# Side-chain preferences of a minibinder against a DUF1488 protein

The target is a DUF1488 domain-containing protein from Burkholderiaceae: MERGVNILVVHGFAVREGRGKWACCFEIRLAIAGGGPLLFRGELHGRCFATEAAAVLAACEFGEREATRHMATARAMIAADDDEASRQKRSPPTGGPCGL

The starting design is a minibinder of 94 residues: SILILGVSFDENGNPIFEVTVLDFDELSEEDRREIKELFREVEEKAKAEPGISVRIEEKNGNLTISMREEPSAGDSARNLAFQLLRDVAKILHR

A model of the two together, with the target as the first chain:
Amino acid sequence: MERGVNILVVHGFAVREGRGKWACCFEIRLAIAGGGPLLFRGELHGRCFATEAAAVLAACEFGEREATRHMATARAMIAADDDEASRQKRSPPTGGPCGL
Amino acid sequence: SILILGVSFDENGNPIFEVTVLDFDELSEEDRREIKELFREVEEKAKAEPGISVRIEEKNGNLTISMREEPSAGDSARNLAFQLLRDVAKILHR
Repeated sequence: MERGVNILVVHGFAVREGRGKWACCFEIRLAIAGGGPLLFRGELHGRCFATEAAAVLAACEFGEREATRHMATARAMIAADDDEASRQKRSPPTGGPCGL
Repeated sequence: SILILGVSFDENGNPIFEVTVLDFDELSEEDRREIKELFREVEEKAKAEPGISVRIEEKNGNLTISMREEPSAGDSARNLAFQLLRDVAKILHR
């Protein structure tokens, strides 16, 4: 299950630990088409859920809370990409009329 | 209380393993003392291992240990994090 959080996306998963026992896991990525880089993967321990659906919902909720901690890192990554792109746009092509 | 095992990566692709005790400040004084001692023991082991950078932080009522693992450390930080997770879980569920 995915949930958007500003510039981030949270993926919540359930992991079966036994009959009627589910654990939850979440991943936090930059919200980029085709999938952004993984910023954080979390696994919850000390609580099991009776259904897959309950575990997935909990995973998303905990992931949304955790996403706030990663917002500054995510914004820094985007700013670095913009600076690199700006430098590349300012560089003129090297393959001008020289091929002669 | 709930435990979170987290994995993230630094700018060079090195994994960072985190163990967080949520709502640590809501635990009994005895449990807080025992868990802090476990965290301190892991910090000492991590500091002895070349290629691991370790930090403990108490913030917003939570207690977190973070261990960054360079290739020279193998799986040492991962193993420390899993052992700590098991040991803390025993305290929380006794």

The site centers on the target strand from L39 to H45. The binder's first strand pairs with it, L3, L5 and V7 forming backbone hydrogen bonds with target H45, E43 and R41, respectively. Binder I2, I4 and L22 cover a hydrophobic patch formed by target L44 and F62, while binder S8 rests on target F40. From the binder's second helix, L85 meets target H45 and H93 meets target G46. Binder E18, on the second strand, lies near target E66 and R69.

All structures and binding outcomes described here are predictions, with no experimental affinity measurements behind them. Each step applies one or more swaps to the reference, the best design so far, which is initially the starting design.

## The paired strands

The first step, G6L in the binder's first strand, is predicted to impair binding severely. The glycine only grazes target F40, R41 and G42, yet with leucine the binder has no reliably modelled position. The paired strands probably leave too little room here for a bulky side chain, and glycine stays.

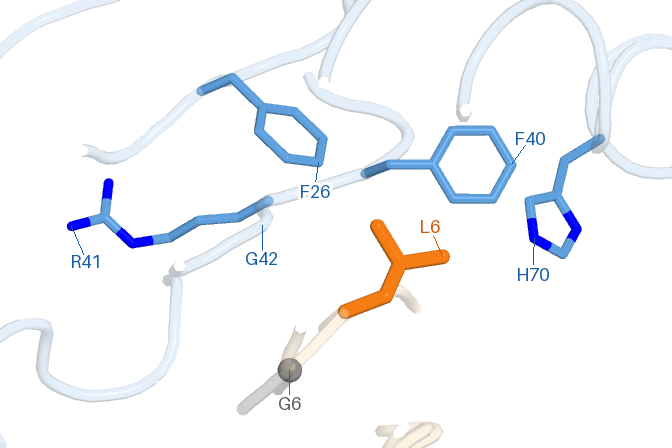
G6L, with the old residue in gray, the new one in orange, and target F26, F40, R41, G42 and H70 in blue. Here and below, any dashes link polar atoms that lie close in one sampled model; the discussion ignores those that don't recur across predictions.

V7F, at the next position, is favored by the calculation and becomes the reference. Valine and phenylalanine both hydrogen-bond through the backbone to target R41, so the contacts do not explain the gain. The larger ring may bury more nonpolar surface.

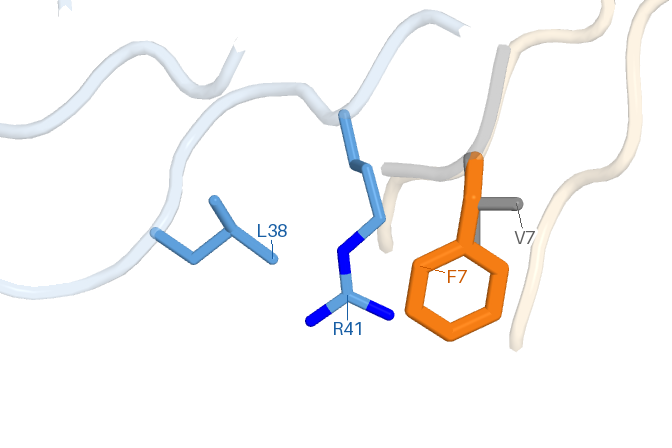
V7F beside target L38 and R41.

L3T, near the beginning of the strand, is expected to reduce affinity sharply and is discarded. Leucine pairs with the backbone of target H45 and also leans against that residue, whereas the threonine variant finds no dependable placement. Threonine generally suits strands, so its smaller size and polar hydroxyl are likelier causes than its backbone preference.

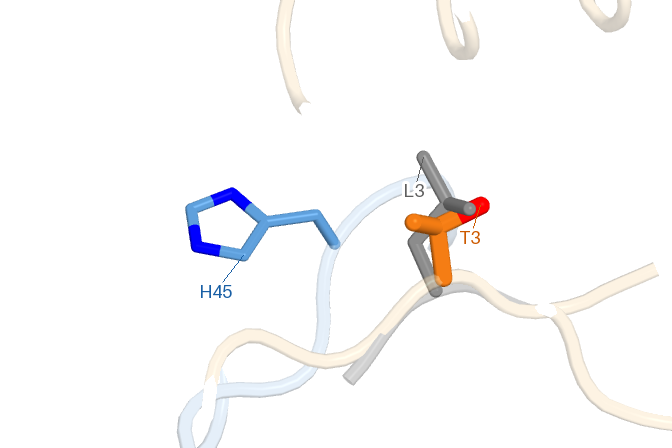
L3T superimposed on the reference pose, with target H45.

## The second helix and the neighboring strand

L85A, in the binder's second helix, gives a poorer predicted binder. Leucine lies against target H45, but alanine keeps no stable contact with the target. The binder shifts, bringing its F7 against target P93. That contact apparently does not make up for the lost support, and leucine is retained.

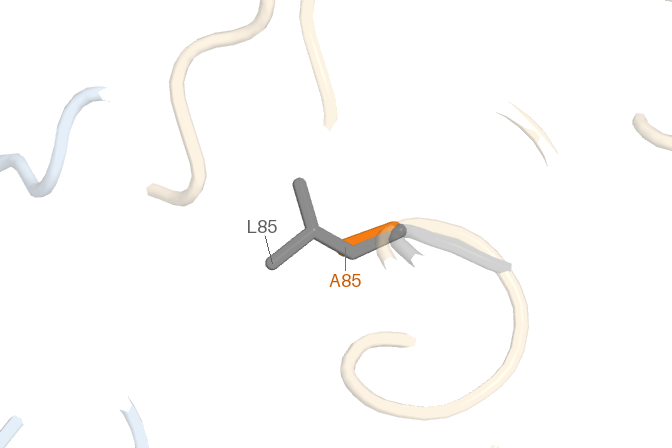
L85A, with the previous binder superimposed on the new pose and no target residue near enough to draw.

The next step combines L5N and F7E in the first strand and is disfavored by the calculation. The backbone hydrogen bonds to target E43 and R41 survive, but asparagine lacks the packing that leucine has against E43. Strand pairing seems to benefit from nonpolar side chains, although the cost cannot be assigned to either swap. Neither is kept.

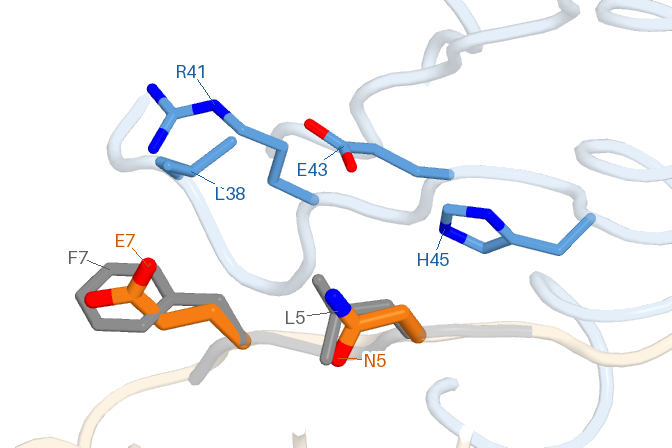
L5N and F7E with target L38, R41, E43 and H45.

L85F is predicted to impair binding greatly, leaving the reference unchanged. Where leucine fits between the helix and target H45, phenylalanine yields no trustworthy model of the complex. Together with the alanine result, this suggests a space of limited size, which a methyl group underfills and a rigid ring crowds.

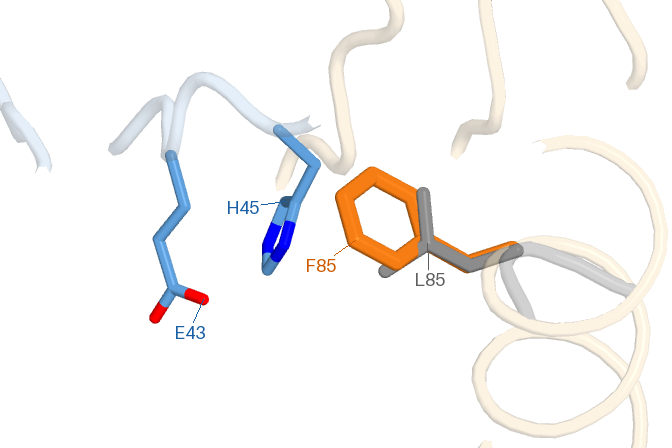
L85F overlaid on the reference pose, near target E43 and H45.

## The face toward target F40 and L44

G6P is strongly disfavored by the calculation and is set aside. Glycine's faint contact with target F40 and R41 gives way to an uncertain binding arrangement. Proline has no amide hydrogen and restricts the backbone, so it plausibly distorts the strand as well as adding bulk.

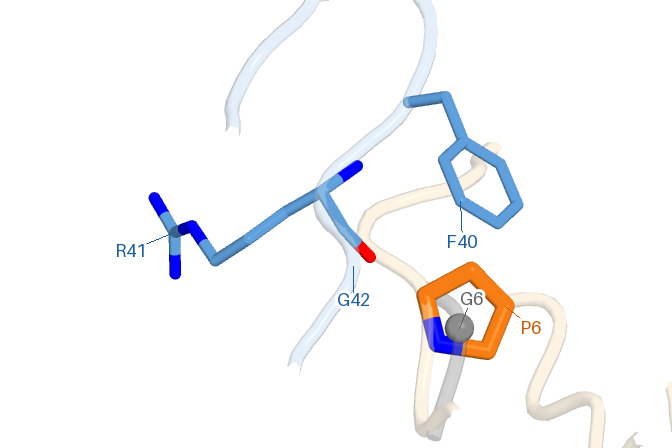
G6P placed on the reference pose, with target F40, R41 and G42.

I4K, on the same face of the strand, makes a far poorer predicted binder. Isoleucine sits against target L44, while the lysine variant cannot be positioned with confidence. The likely cost is that of burying a charge on a hydrophobic patch, and isoleucine remains.

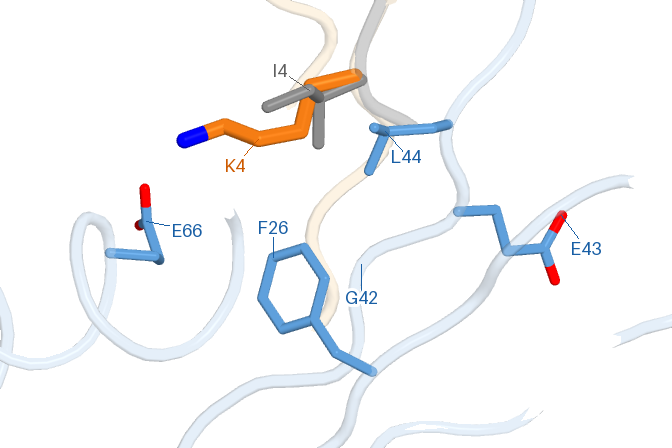
I4K superimposed on the reference pose, among target F26, G42, E43, L44 and E66.

L5Q and E18F, made together in the first and second strands, are expected to reduce affinity substantially. In the reference, binder L5 both pairs with and rests against target E43, and binder E18 forms a salt bridge with target R69. The variant has no well-defined bound arrangement and is dropped. Lost packing, a lost charge pair or the added ring could each contribute, and this step cannot separate them.

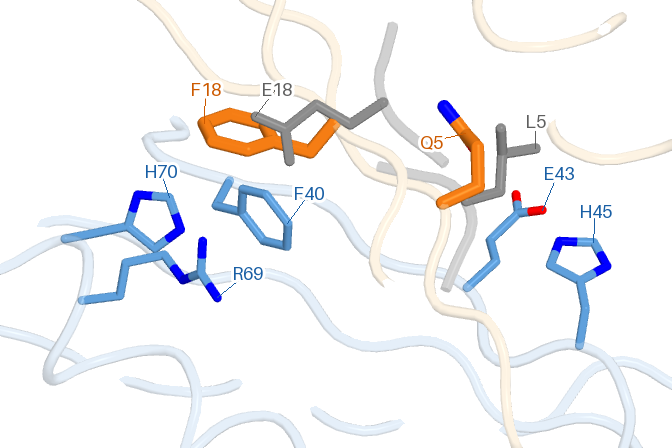
L5Q and E18F with target F40, E43, H45, R69 and H70.

I4R is predicted to impair binding heavily, so the reference stands. As with lysine, replacing the isoleucine that contacts target L44 leaves the complex without a reliable model. The agreement supports the inference that a long, positively charged side chain does not suit this position.

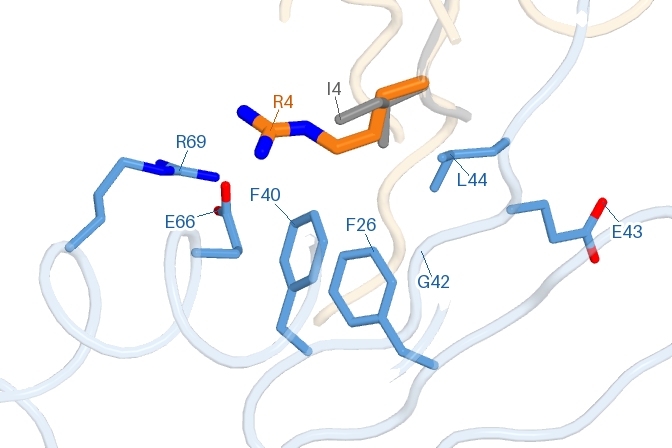
I4R overlaid on the reference pose, with target residues including F40, L44, E66 and R69.

## Around target E43 and H45

L3I in the first strand and F82R in the second helix are together predicted to improve binding, and both enter the reference. Isoleucine preserves the backbone hydrogen bond to target H45, though not leucine's packing against it. Binder F82 has no lasting target contact, whereas arginine reaches target E43 to form a salt bridge. The charge pair is an attractive explanation, but isoleucine is also a hydrophobic residue well suited to strands, and neither swap is tested alone.

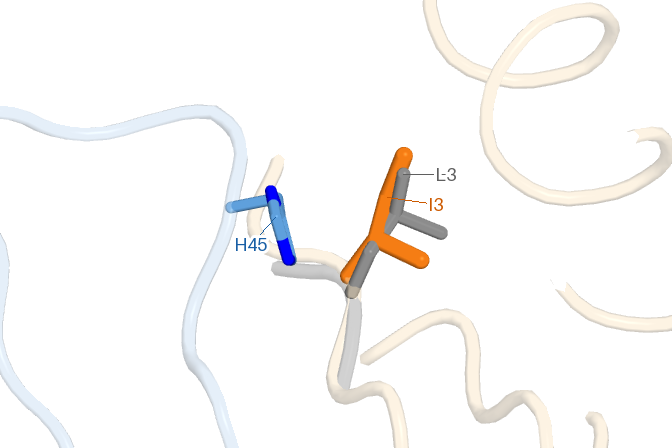
L3I next to target H45.

F7H combined with L85F gives a much poorer predicted binder and is not carried forward. Histidine maintains the backbone bond to target R41 but loses the phenylalanine's contact with target L38. Binder F85 lies against target H45, as leucine does. Because L85F alone is strongly disfavored in an earlier reference, the decline says little about histidine itself.

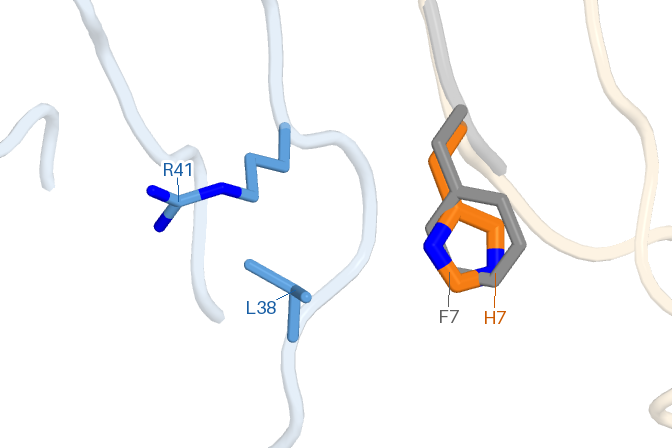
F7H alongside target L38 and R41.

## The hydrophobic patch and the binder's amino terminus

I2S, in the loop before the first strand, is expected to enhance affinity and becomes the reference. Isoleucine contacts target L44, R47 and F62, while serine keeps only L44. Binder I4 also eases away from target L44. These losses do not account for the predicted gain, although a smaller residue might let the end of the strand settle with less strain.

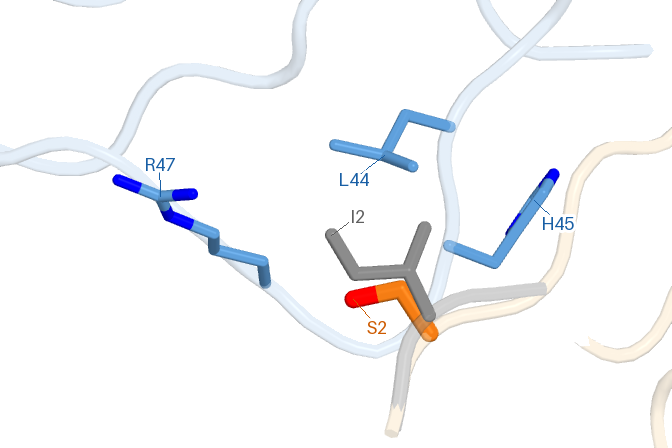
I2S with target L44, H45 and R47, the previous binder superimposed on the new pose.

I4F is disfavored by the calculation and is not adopted. Isoleucine now only brushes target G42, E43, L44 and F62, whereas phenylalanine presses against target F26, F40, G42, E43 and L44. Elsewhere, binder F7 gains packing with target R41, and binder R82 regains a salt bridge to target E43 that the current reference lacks. However, binder F9 leaves target R90, and binder E18 loses both its bridge to target R69 and its proximity to the like-charged E66. The ring seems to win local contact at the expense of the wider fit.

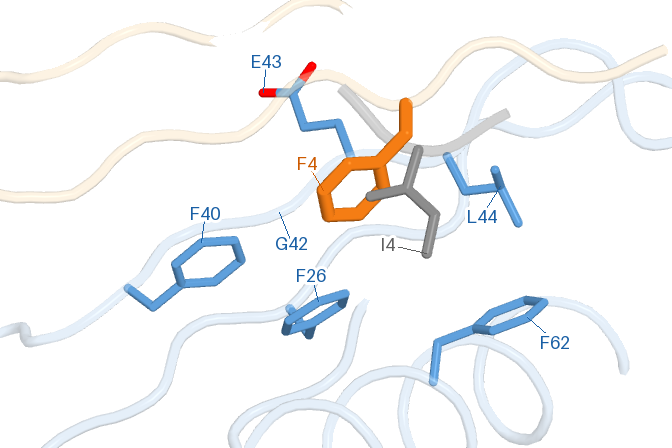
I4F among target F26, F40, G42, E43, L44 and F62.

S2A leaves predicted binding essentially unchanged, and the reference keeps serine. Alanine holds the contact with target L44 and adds one with R47, while binder R82 comes to lie against target G95. The similar outcomes suggest that small size matters more at position 2 than the serine hydroxyl.

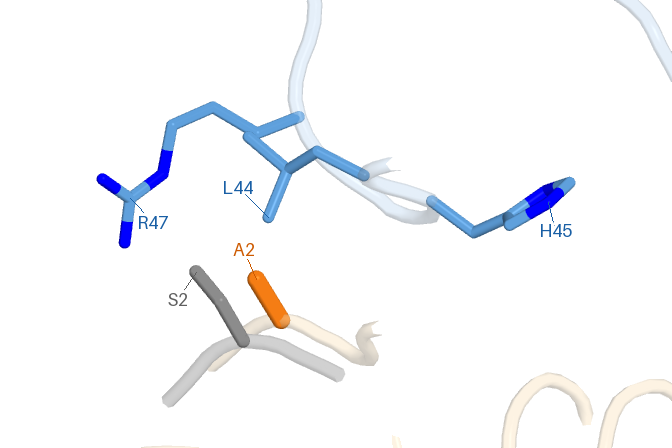
S2A beside target L44, H45 and R47.

## The binder's strands and their connecting loop

E11L, in the loop after the first strand, is expected to reduce affinity greatly and is rejected. Glutamate has no persistent target contact. With leucine, the binder adopts a different pose in which the new side chain skims target R3, G4 and V5. No lost contact at position 11 explains this, but an exposed hydrophobic residue may alter the loop or encourage a competing arrangement.

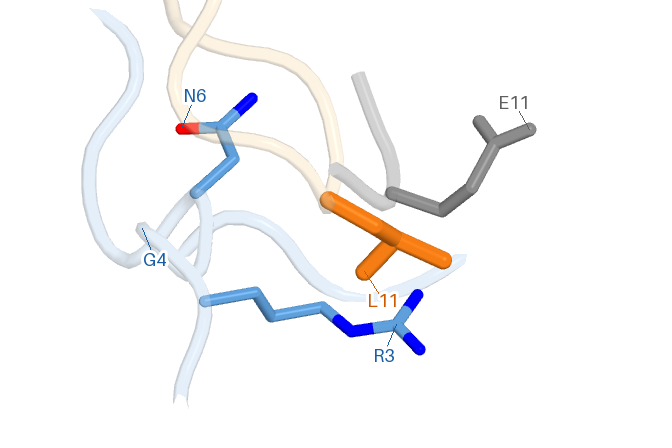
E11L with target R3, G4 and N6, the previous binder overlaid on the new pose.

G6R is a far poorer predicted binder, and glycine is again retained. Instead of lying lightly against target F40, R41 and G42, position 6 now contacts target V9 and H11 in a different binding mode. Leucine, proline and arginine differ widely in chemistry, so lack of space is the simplest explanation common to all three.

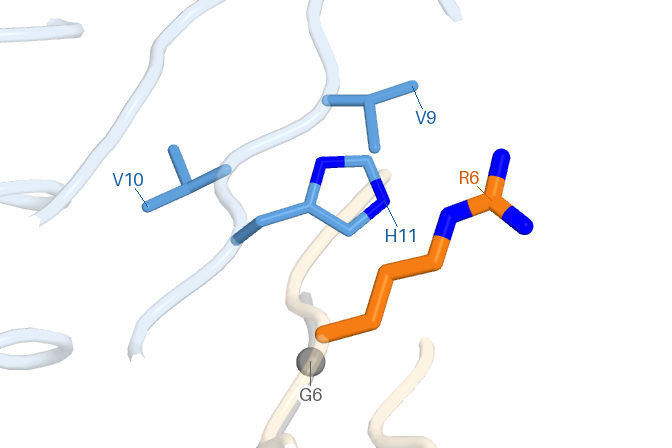
G6R near target V9, V10 and H11, with the previous binder placed on the new pose.

E18A, in the second strand, is about neutral in the calculation and does not replace the reference. Alanine makes no sustained target contact, giving up the salt bridge to target R69 but also removing a negative charge near target E66. The attraction and repulsion may roughly cancel. Loss of this bridge alone is therefore unlikely to explain the earlier result for L5Q with E18F.

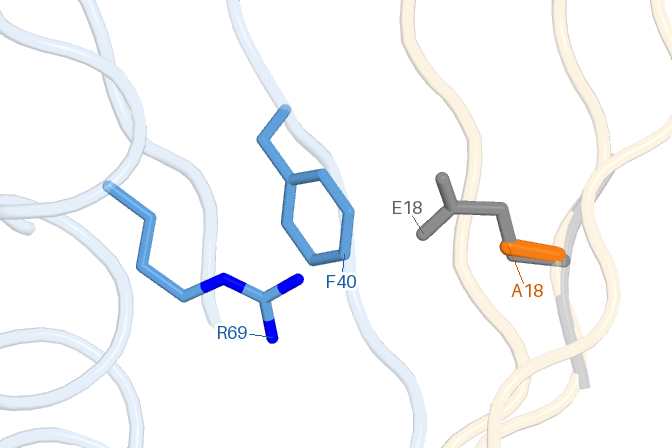
E18A with target F40 and R69.

## The whole interface

The best design carries I2S, L3I, V7F and F82R, and is a far better predicted binder than the starting design: SSIILGFSFDENGNPIFEVTVLDFDELSEEDRREIKELFREVEEKAKAEPGISVRIEEKNGNLTISMREEPSAGDSARNLARQLLRDVAKILHR

Its interface is modelled with confidence and preserves the original strand pairing. Binder F7 nestles among target L38, S91, P92, P93 and L100. Other binder residues also engage the target's carboxy-terminal loop: L5 meets target L100, F9 meets target R90, and F17 and R78 meet target P93. Binder R78 hydrogen-bonds to the backbone of target T94 and L100. Binder R82 does so at target G95 and L100, without a salt bridge to E43 in this model.

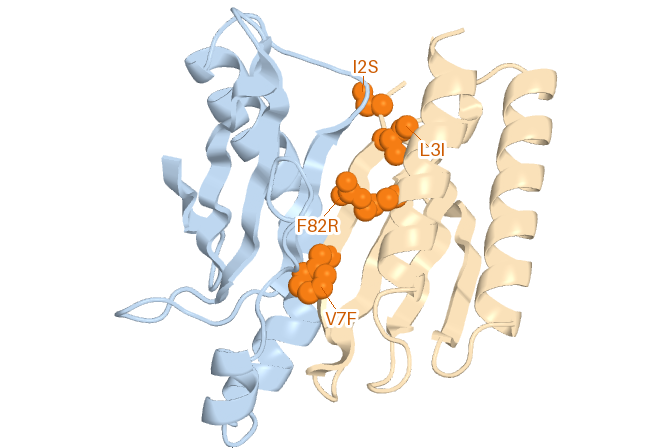
The final complex, with the target in pale blue, the binder in pale orange, and side chains that differ from the start as orange spheres.

The predictions favor a binder whose positions 3, 5 and 7 pair with the backbone of target H45, E43 and R41 and carry hydrophobic side chains: isoleucine or leucine at 3, leucine at 5 and phenylalanine at 7. Evidence against polar residues at 5 and 7 comes only from combined swaps. The alternating binder positions appear to need restraint in size, with serine or alanine at 2, isoleucine at 4 and glycine at 6. On the helix, leucine is preferred at 85, against target H45, and arginine at 82 is favored in combination with I3. The salt bridge from binder E18 appears dispensable.

The calculations argue against replacing binder G6, placing threonine at 3, introducing a positive charge or an aromatic ring at 4, shrinking or enlarging L85, and putting leucine at loop position 11. Overall, they favor side chains that fit around the paired strands without displacing them, even where a larger residue would touch more of the target.